Reshaping a nanobody against a bacterial BolA protein

The target is a bacterial BolA family transcriptional regulator: MSLIDEYKNRIQSSLSPTFLEVVDGSASHRGHAGAQNAGPISHLGIRIKAEALQGLLPVAQHQKIYALFADELASGAIHALQIEVLSG

The starting nanobody is: QVQLQESGGGLVQAGGSLRLSCAASGILVEDFLVAWYRQTPGKQRERIAIIMHFGIPFYVDSVKGRFTISRDDAKNTMYLQMNSLIPEDTAVYYCNLFSDDIGEQEEFWGRGTQVTVSS

The two are predicted to dock like this:
């Protein structure tokens, strides 16, 4: 099971999304000095639609998703995490 | 010209507190993600705290509950409040600003400030 699949599974288990796209954005951000300490996926992109996120303000949506990766964000194993929450 | 200037480091006894500041010039702190790193001799620089979008902070376990990262965009400055210091916190501390936007490669570092915690 790949690291991307593991990350997808975390999101699916917690938020039960109706749409989920998880992408390795590391190639787009190569050259950042802070990313030298990152894991295999230094830049993670998430596009997501989930009933649990409907009606929440962006900060609450981000908090729910960030919480799934709190350890990686803190340590820099994931250097950066971009999130797009889809509506409708 | 972009400059990041750390201040507030120094010598402190175990159990004490320090507040580190990082003032930016030539860029706006509000445009970036902000983090603090530390480095001991012979080891790689390690992230210890970050503020993600919307001001949401995360900390490594070794500092969680003792350190608080914050930013003041109006003063173009970021901070690290360090409480209950222990000798293992002795390190050079660096502030870091970086962009996570696709296509942007901007990242800036301060020069570092030494923190020494004596037992």
């Amino acid at each position: 099971m790949s690291l991307i699949d593991e990350y997808k599974n975390r999101i699916q288990s917690s938020l039960s999304p109706t749409f989920l796209e998880v992408v390795d954005g590391s190639a787009s951000h190569r050259g950042h000095a802070g990313a030298q300490n990152a894991g295999p996926i230094s830049h993670l992109g998430i596009r997501i639609k989930a009933e649990a996120l409907q009606g929440l303000l962006p900060v609450a949506q981000h908090q729910k998703i960030y919480a799934l990766f709190a350890d990686e964000l803190a340590s820099g194993a994931i250097h950066a995490l971009q999130i797009e929450v889809l509506s409708g | 010209q972009v400059q990041l200037q750390e201040s507030g480091g120094g010598l402190v006894q175990a159990g004490g507190s320090l507040r580190l500041s990082c003032a930016a010039s030539g860029i706006l702190v509000e445009d970036f993600l902000v983090a603090w790193y530390r480095q001991t001799p012979g080891k790689q620089r390690e992230r210890i705290a970050i503020i993600m979008h919307f001001g949401i902070p995360f900390y490594v376990d070794s500092v969680k509950g003792r350190f608080t990262i914050s930013r003041d965009d109006a003063k173009n400055t970021m901070y690290l409040q360090m409480n209950s210091l222990i000798p293992e916190d002795t390190a050079v501390y660096y502030c870091n600003l970086f962009s996570d936007d696709i296509g942007e490669q901007e990242e800036f570092w301060g020069r570092g400030t030494q923190v020494t915690v004596s037992s």

Numbering runs sequentially along each chain, without an antibody scheme. The binder's CDR2 lies along a helical face spanning target P58 to S75. Its CDR3 reaches target H29, H32, H79 and Q82, while framework R47 hydrogen-bonds to target L73 and H79. Every structure here, and every gain, loss or tie, is a computed estimate rather than a measurement. Each step alters the incumbent, the best design so far, and swaps always name binder residues.

1. What happens with I56Q+I102F, when CDR2's I56 rests against target V59, H62, Q63 and Y66, and CDR3's I102 against target H29? Predicted affinity falls sharply. F102 spreads across target H29, H43, L44, G45 and Q82, but Q56 keeps only target Q63. A polar amide probably suits this largely nonpolar patch poorly.

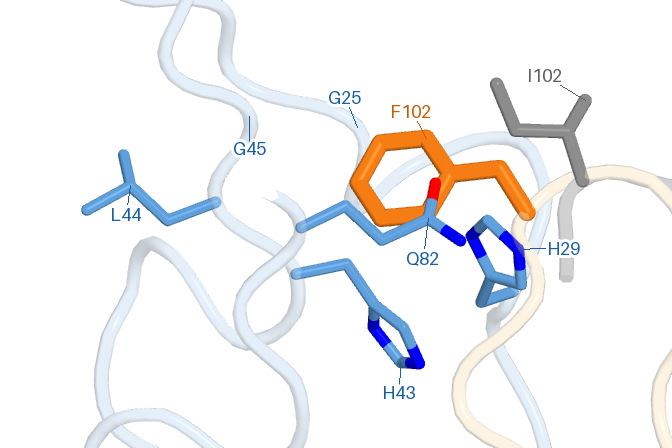
I102F beside target H29, H43, L44 and Q82, with the old side chain gray, the new one orange and target residues blue. In every panel, a dashed line is a polar contact in that particular model; the text follows the consensus of the predictions, so the two can differ.

2. How does H53R+I102F+E104R fare, given that binder H53 only grazes target Y66, I102 meets target H29, and E104 brushes target H29 and H32? It is predicted to bind more tightly and becomes the incumbent. R53 lies against target H62, while R104 hardly engages. F102 again covers its broad patch, with backbone hydrogen bonds to target H29 and Q82, and binder E107 gains a hydrogen bond to target H79. The ring plausibly helps, though credit is shared, and its presence here casts suspicion on I56Q in step 1.

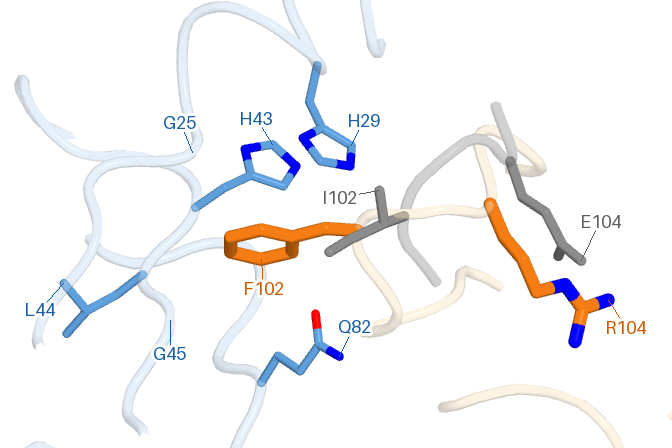
I102F and E104R, shown with target H29, H43, L44 and Q82.

3. What about D100V+F102K in CDR3, where D100 skims target Y66 and A80 to Q82, and F102 covers the patch around target H43? The calculation strongly disfavors it and finds no reliable placement for the binder. A flexible, charged lysine may be a poor substitute for a flat ring, though the valine could also matter.

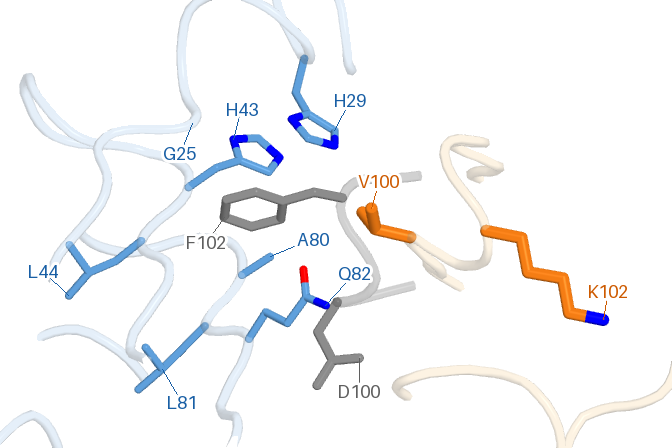
F102K and D100V, overlaid on the incumbent's pose near target H29, H43, A80 and Q82.

4. Where does F54G+S99T lead, with CDR2's F54 against target P58, V59 and H62, and CDR3's S99 just reaching target A80? Predicted affinity falls. G54 merely brushes target V59, binder I56 loses target H62, and T99 stays marginal. Removing the ring likely uncovers nonpolar surface.

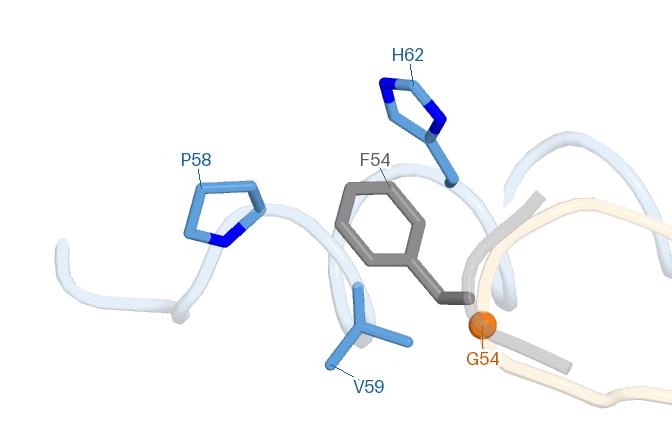
F54G beside target P58, V59 and H62.

5. Consider I50V+F58W+F102L: what follows when I50 grazes target L73 and A74, F58 lies on target Y66, A70, L73 and A74, and F102 fills its CDR3 patch? The variant is predicted to bind far more weakly, and its docking is uncertain. Tryptophan may crowd the helix, or leucine may cover too little of the ring's patch.

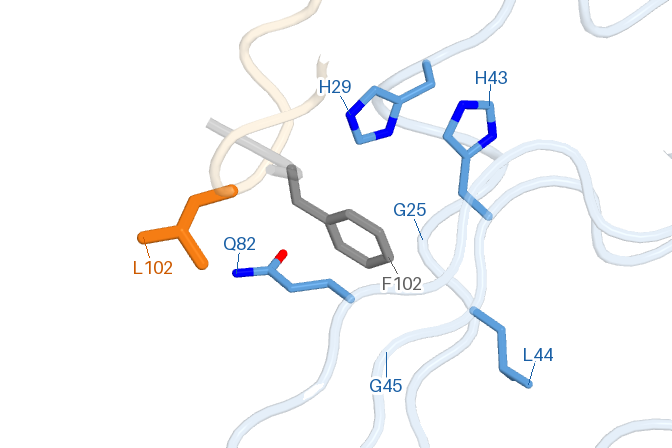
F102L, superimposed on the incumbent's pose near target H29, H43, L44 and Q82.

6. What comes of R53L+Y59L+E107L, where R53 contacts target H62, Y59 skims target A74, and E107 hydrogen-bonds to target H79 and the backbone of A33 and G34? The combination is computed to be highly unfavorable, with no dependable binding geometry. Leucine's side chain cannot form hydrogen bonds, so losing the glutamate is one plausible cause.

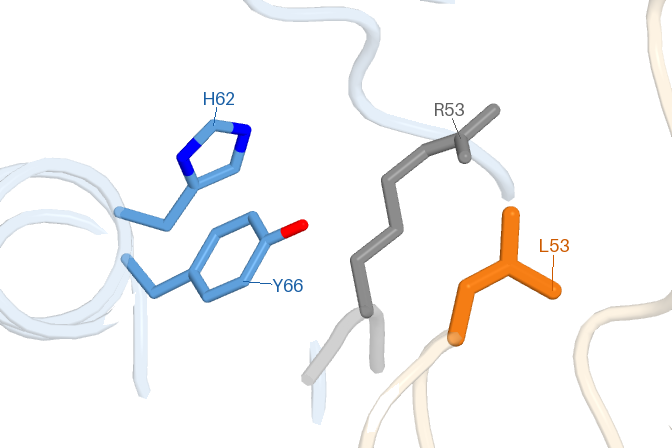
R53L, placed on the incumbent's pose by target H62 and Y66.

7. And F58L+Q105P, given that F58 spans target Y66, A70, L73 and A74, while CDR3's Q105 hydrogen-bonds with target S28 and H32? Predicted affinity rises, and this is the new incumbent. L58 releases target Y66 but keeps the rest, P105 makes only glancing contact, and binder F102 trades target G25 and G45 for A80. Leucine may fit the small alanines well, or proline may stiffen the loop.

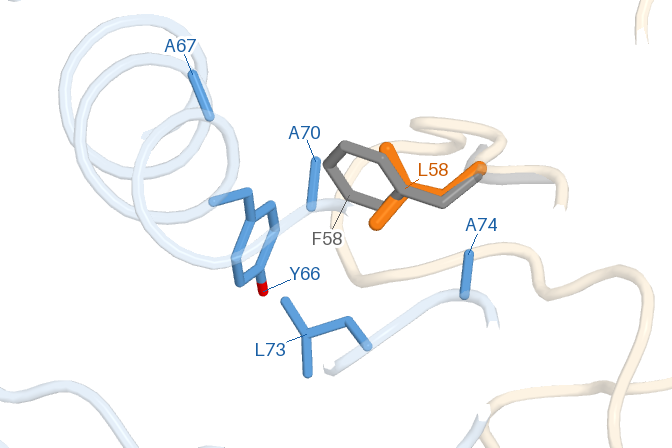
F58L among target Y66, A70, L73 and A74.

8. What does I56V+S99N do, with I56 now against target Q63 and Y66, and S99 at the fringe of target A80? Predicted affinity drops steeply. V56 retains both partners, and N99 has no lasting contact. The contacts do not explain so large a loss.

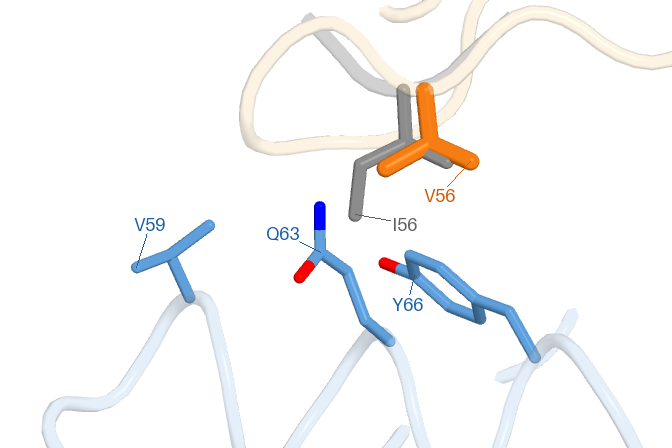
I56V near target V59, Q63 and Y66.

9. How about F54G+G55D+S99T, where F54 covers target P58, V59 and H62, G55 has no stable partner, and S99 grazes target A80? The calculation disfavors it. D55 finds no partner either, T99 remains peripheral, and G54 only skims target V59. As in step 4, the missing ring is the likeliest cause.

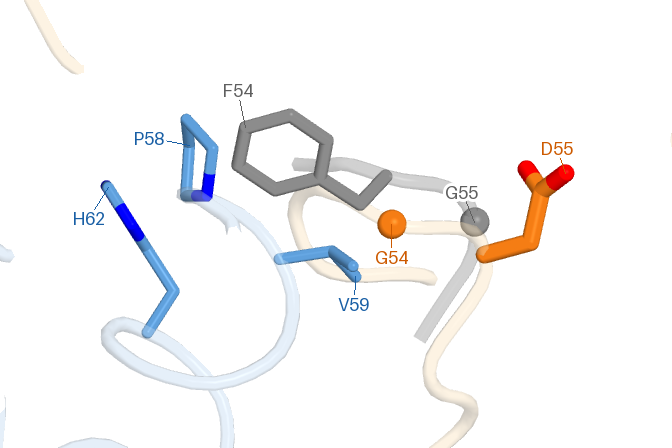
F54G and G55D, shown with target P58, V59 and H62.

10. What if the swaps are F54G+L58F, with F54 on that same patch and L58 on target A70, L73 and A74? The design is predicted to bind much more weakly. G54 again gives up most contact, while F58 regains target Y66 but misses L73. The drop exceeds those of steps 4 and 9, hinting that leucine is preferable at 58, although the accompanying swaps differ.

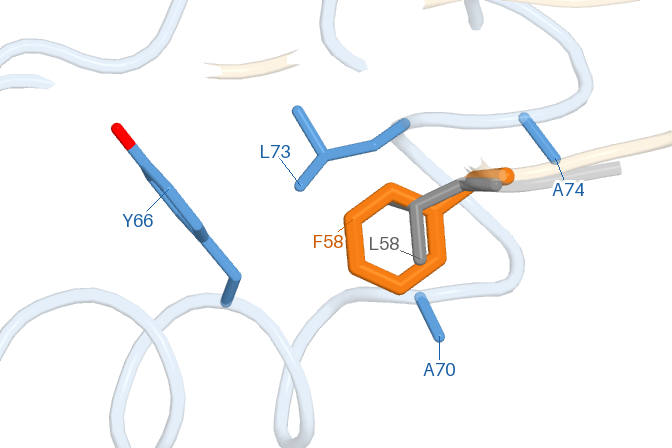
L58F among target Y66, A70, L73 and A74.

11. How is F54L+Y59N+D100Y received, when F54 sits on target P58, V59 and H62, Y59 brushes target A74, and D100 lightly meets target Y66 and A80 to Q82? It is computed to be very unfavorable, and no trustworthy complex emerges. Tyrosine may be too bulky at 100, but any of the swaps could be responsible.

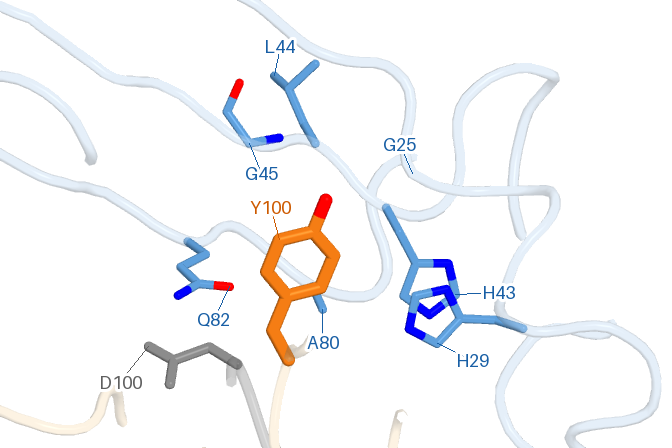
D100Y near target H29, H43, A80 and Q82.

12. What of R53Q+F54V+F102Q, where R53 meets target H62, F54 covers target P58, V59 and H62, and F102 touches target H29, H43, L44, A80 and Q82? Predicted affinity falls a long way, leaving the binder's position unresolved. Removing aromatic rings from both loops probably sacrifices too much buried surface.

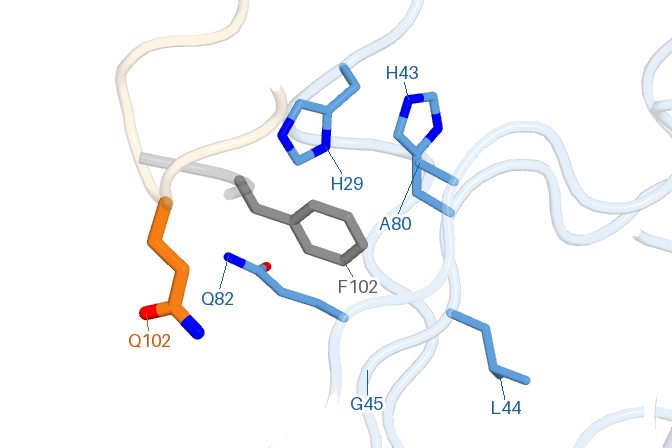
F102Q beside target H29, H43, L44, A80 and Q82.

13. What results from F54L+D101N+P105S, with F54 on its helical patch, CDR3's D101 grazing target Q82, and P105 skimming target H29 and H32? The calculation disfavors it heavily. L54 keeps the ring's partners, N101 and S105 stay marginal, and binder E107 loses its hydrogen bond to target H79. That loss or a looser loop may contribute, but the contacts offer no clear account.

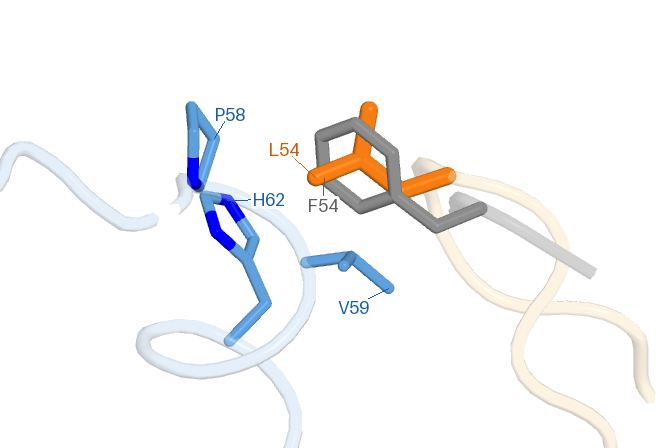
F54L against target P58, V59 and H62.

14. Where does F98L+G103S take CDR3, given that F98 rests on target H79 and A80, and G103 has no persistent contact? It is favored by the calculation and takes over as incumbent. L98 keeps target H79, S103 brushes target Q82, and binder P105 settles against target H29. With so little new contact, a better-seated loop is a possible explanation, and neither swap can claim it alone.

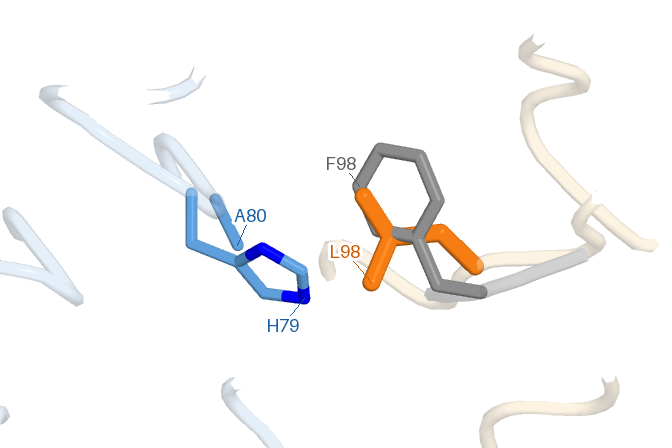
F98L next to target H79 and A80.

15. What happens under R53T+I56S+L58W, when R53 touches target H62, I56 touches target H62, Q63 and Y66, and L58 touches target A70, L73 and A74? Much weaker binding is predicted, without a credible docked arrangement. Serine likely leaves the helix poorly covered, and tryptophan, as in step 5, may be oversized.

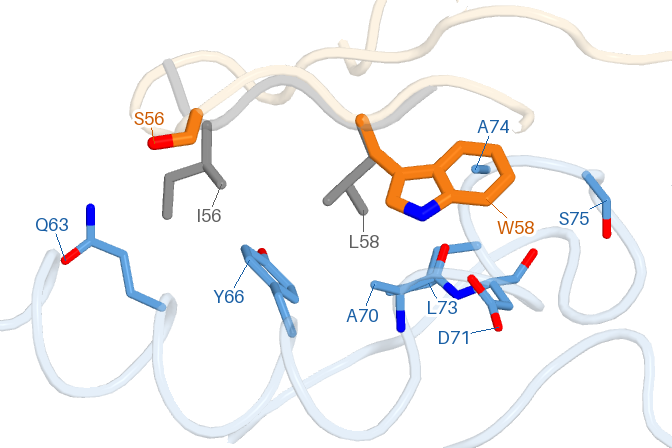
I56S and L58W, laid over the incumbent's pose along target Q63, Y66, A70, L73 and A74.

16. How does R53Y+S103A turn out, with R53 against target H62 and S103 just reaching target Q82? Predicted affinity falls markedly. Y53 exchanges target H62 for a backbone hydrogen bond with target Y66, and A103 loses steady contact. Arginine's reach or serine's hydroxyl may matter, but this pairing cannot separate them.

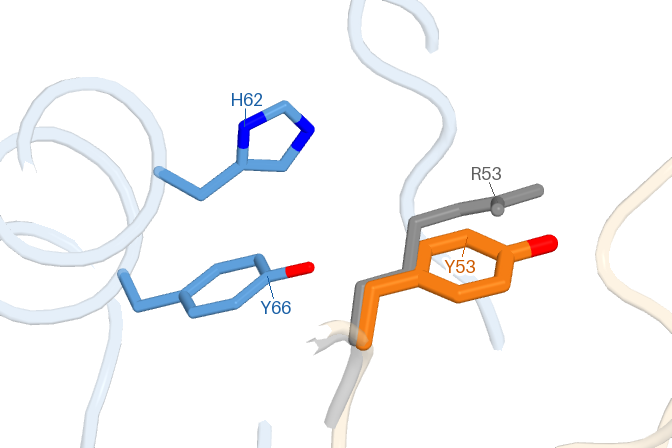
R53Y near target H62 and Y66.

The best design comes from step 14 and carries H53R+F58L+F98L+I102F+G103S+E104R+Q105P. It has a confidently modelled interface and is predicted to bind far more tightly than the start: QVQLQESGGGLVQAGGSLRLSCAASGILVEDFLVAWYRQTPGKQRERIAIIMRFGIPLYVDSVKGRFTISRDDAKNTMYLQMNSLIPEDTAVYYCNLLSDDFSRPEEFWGRGTQVTVSS

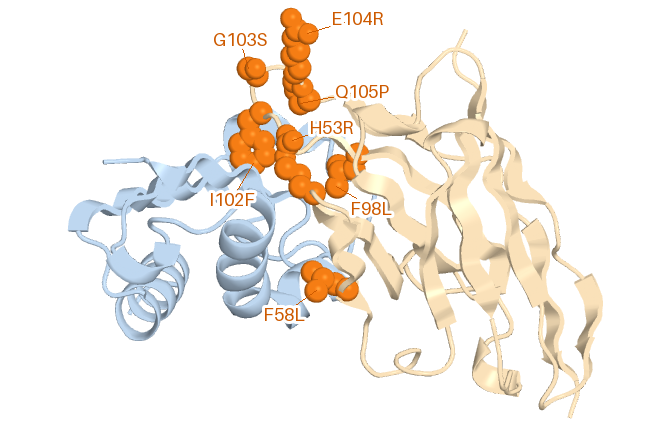
The final complex, with the target pale blue, the binder pale orange and side chains that differ from the start as orange spheres.

So what does this target want? Along its helical face, the predictions favor close nonpolar cover from the binder: phenylalanine at 54 over target P58, V59 and H62, isoleucine at 56 against target Q63 and Y66, and leucine at 58 on target A70, L73 and A74. Arginine at binder 53 adds contact with target H62. Binder R47, M52, V60 and W109 also carry the modelled interface, though they are never varied.

In CDR3, the predictions favor an aromatic ring at 102 against target H29, H43, L44 and Q82, with leucine at 98 and a hydrogen-bonding glutamate at 107 meeting target H79. Proline at 105 and serine at 103 belong to the favored loop. The calculations discourage designs that shrink 54 or 56, make 56 polar, put tryptophan at 58, or replace R53 or F102. Because every swap comes with others, these preferences remain inferences from combinations.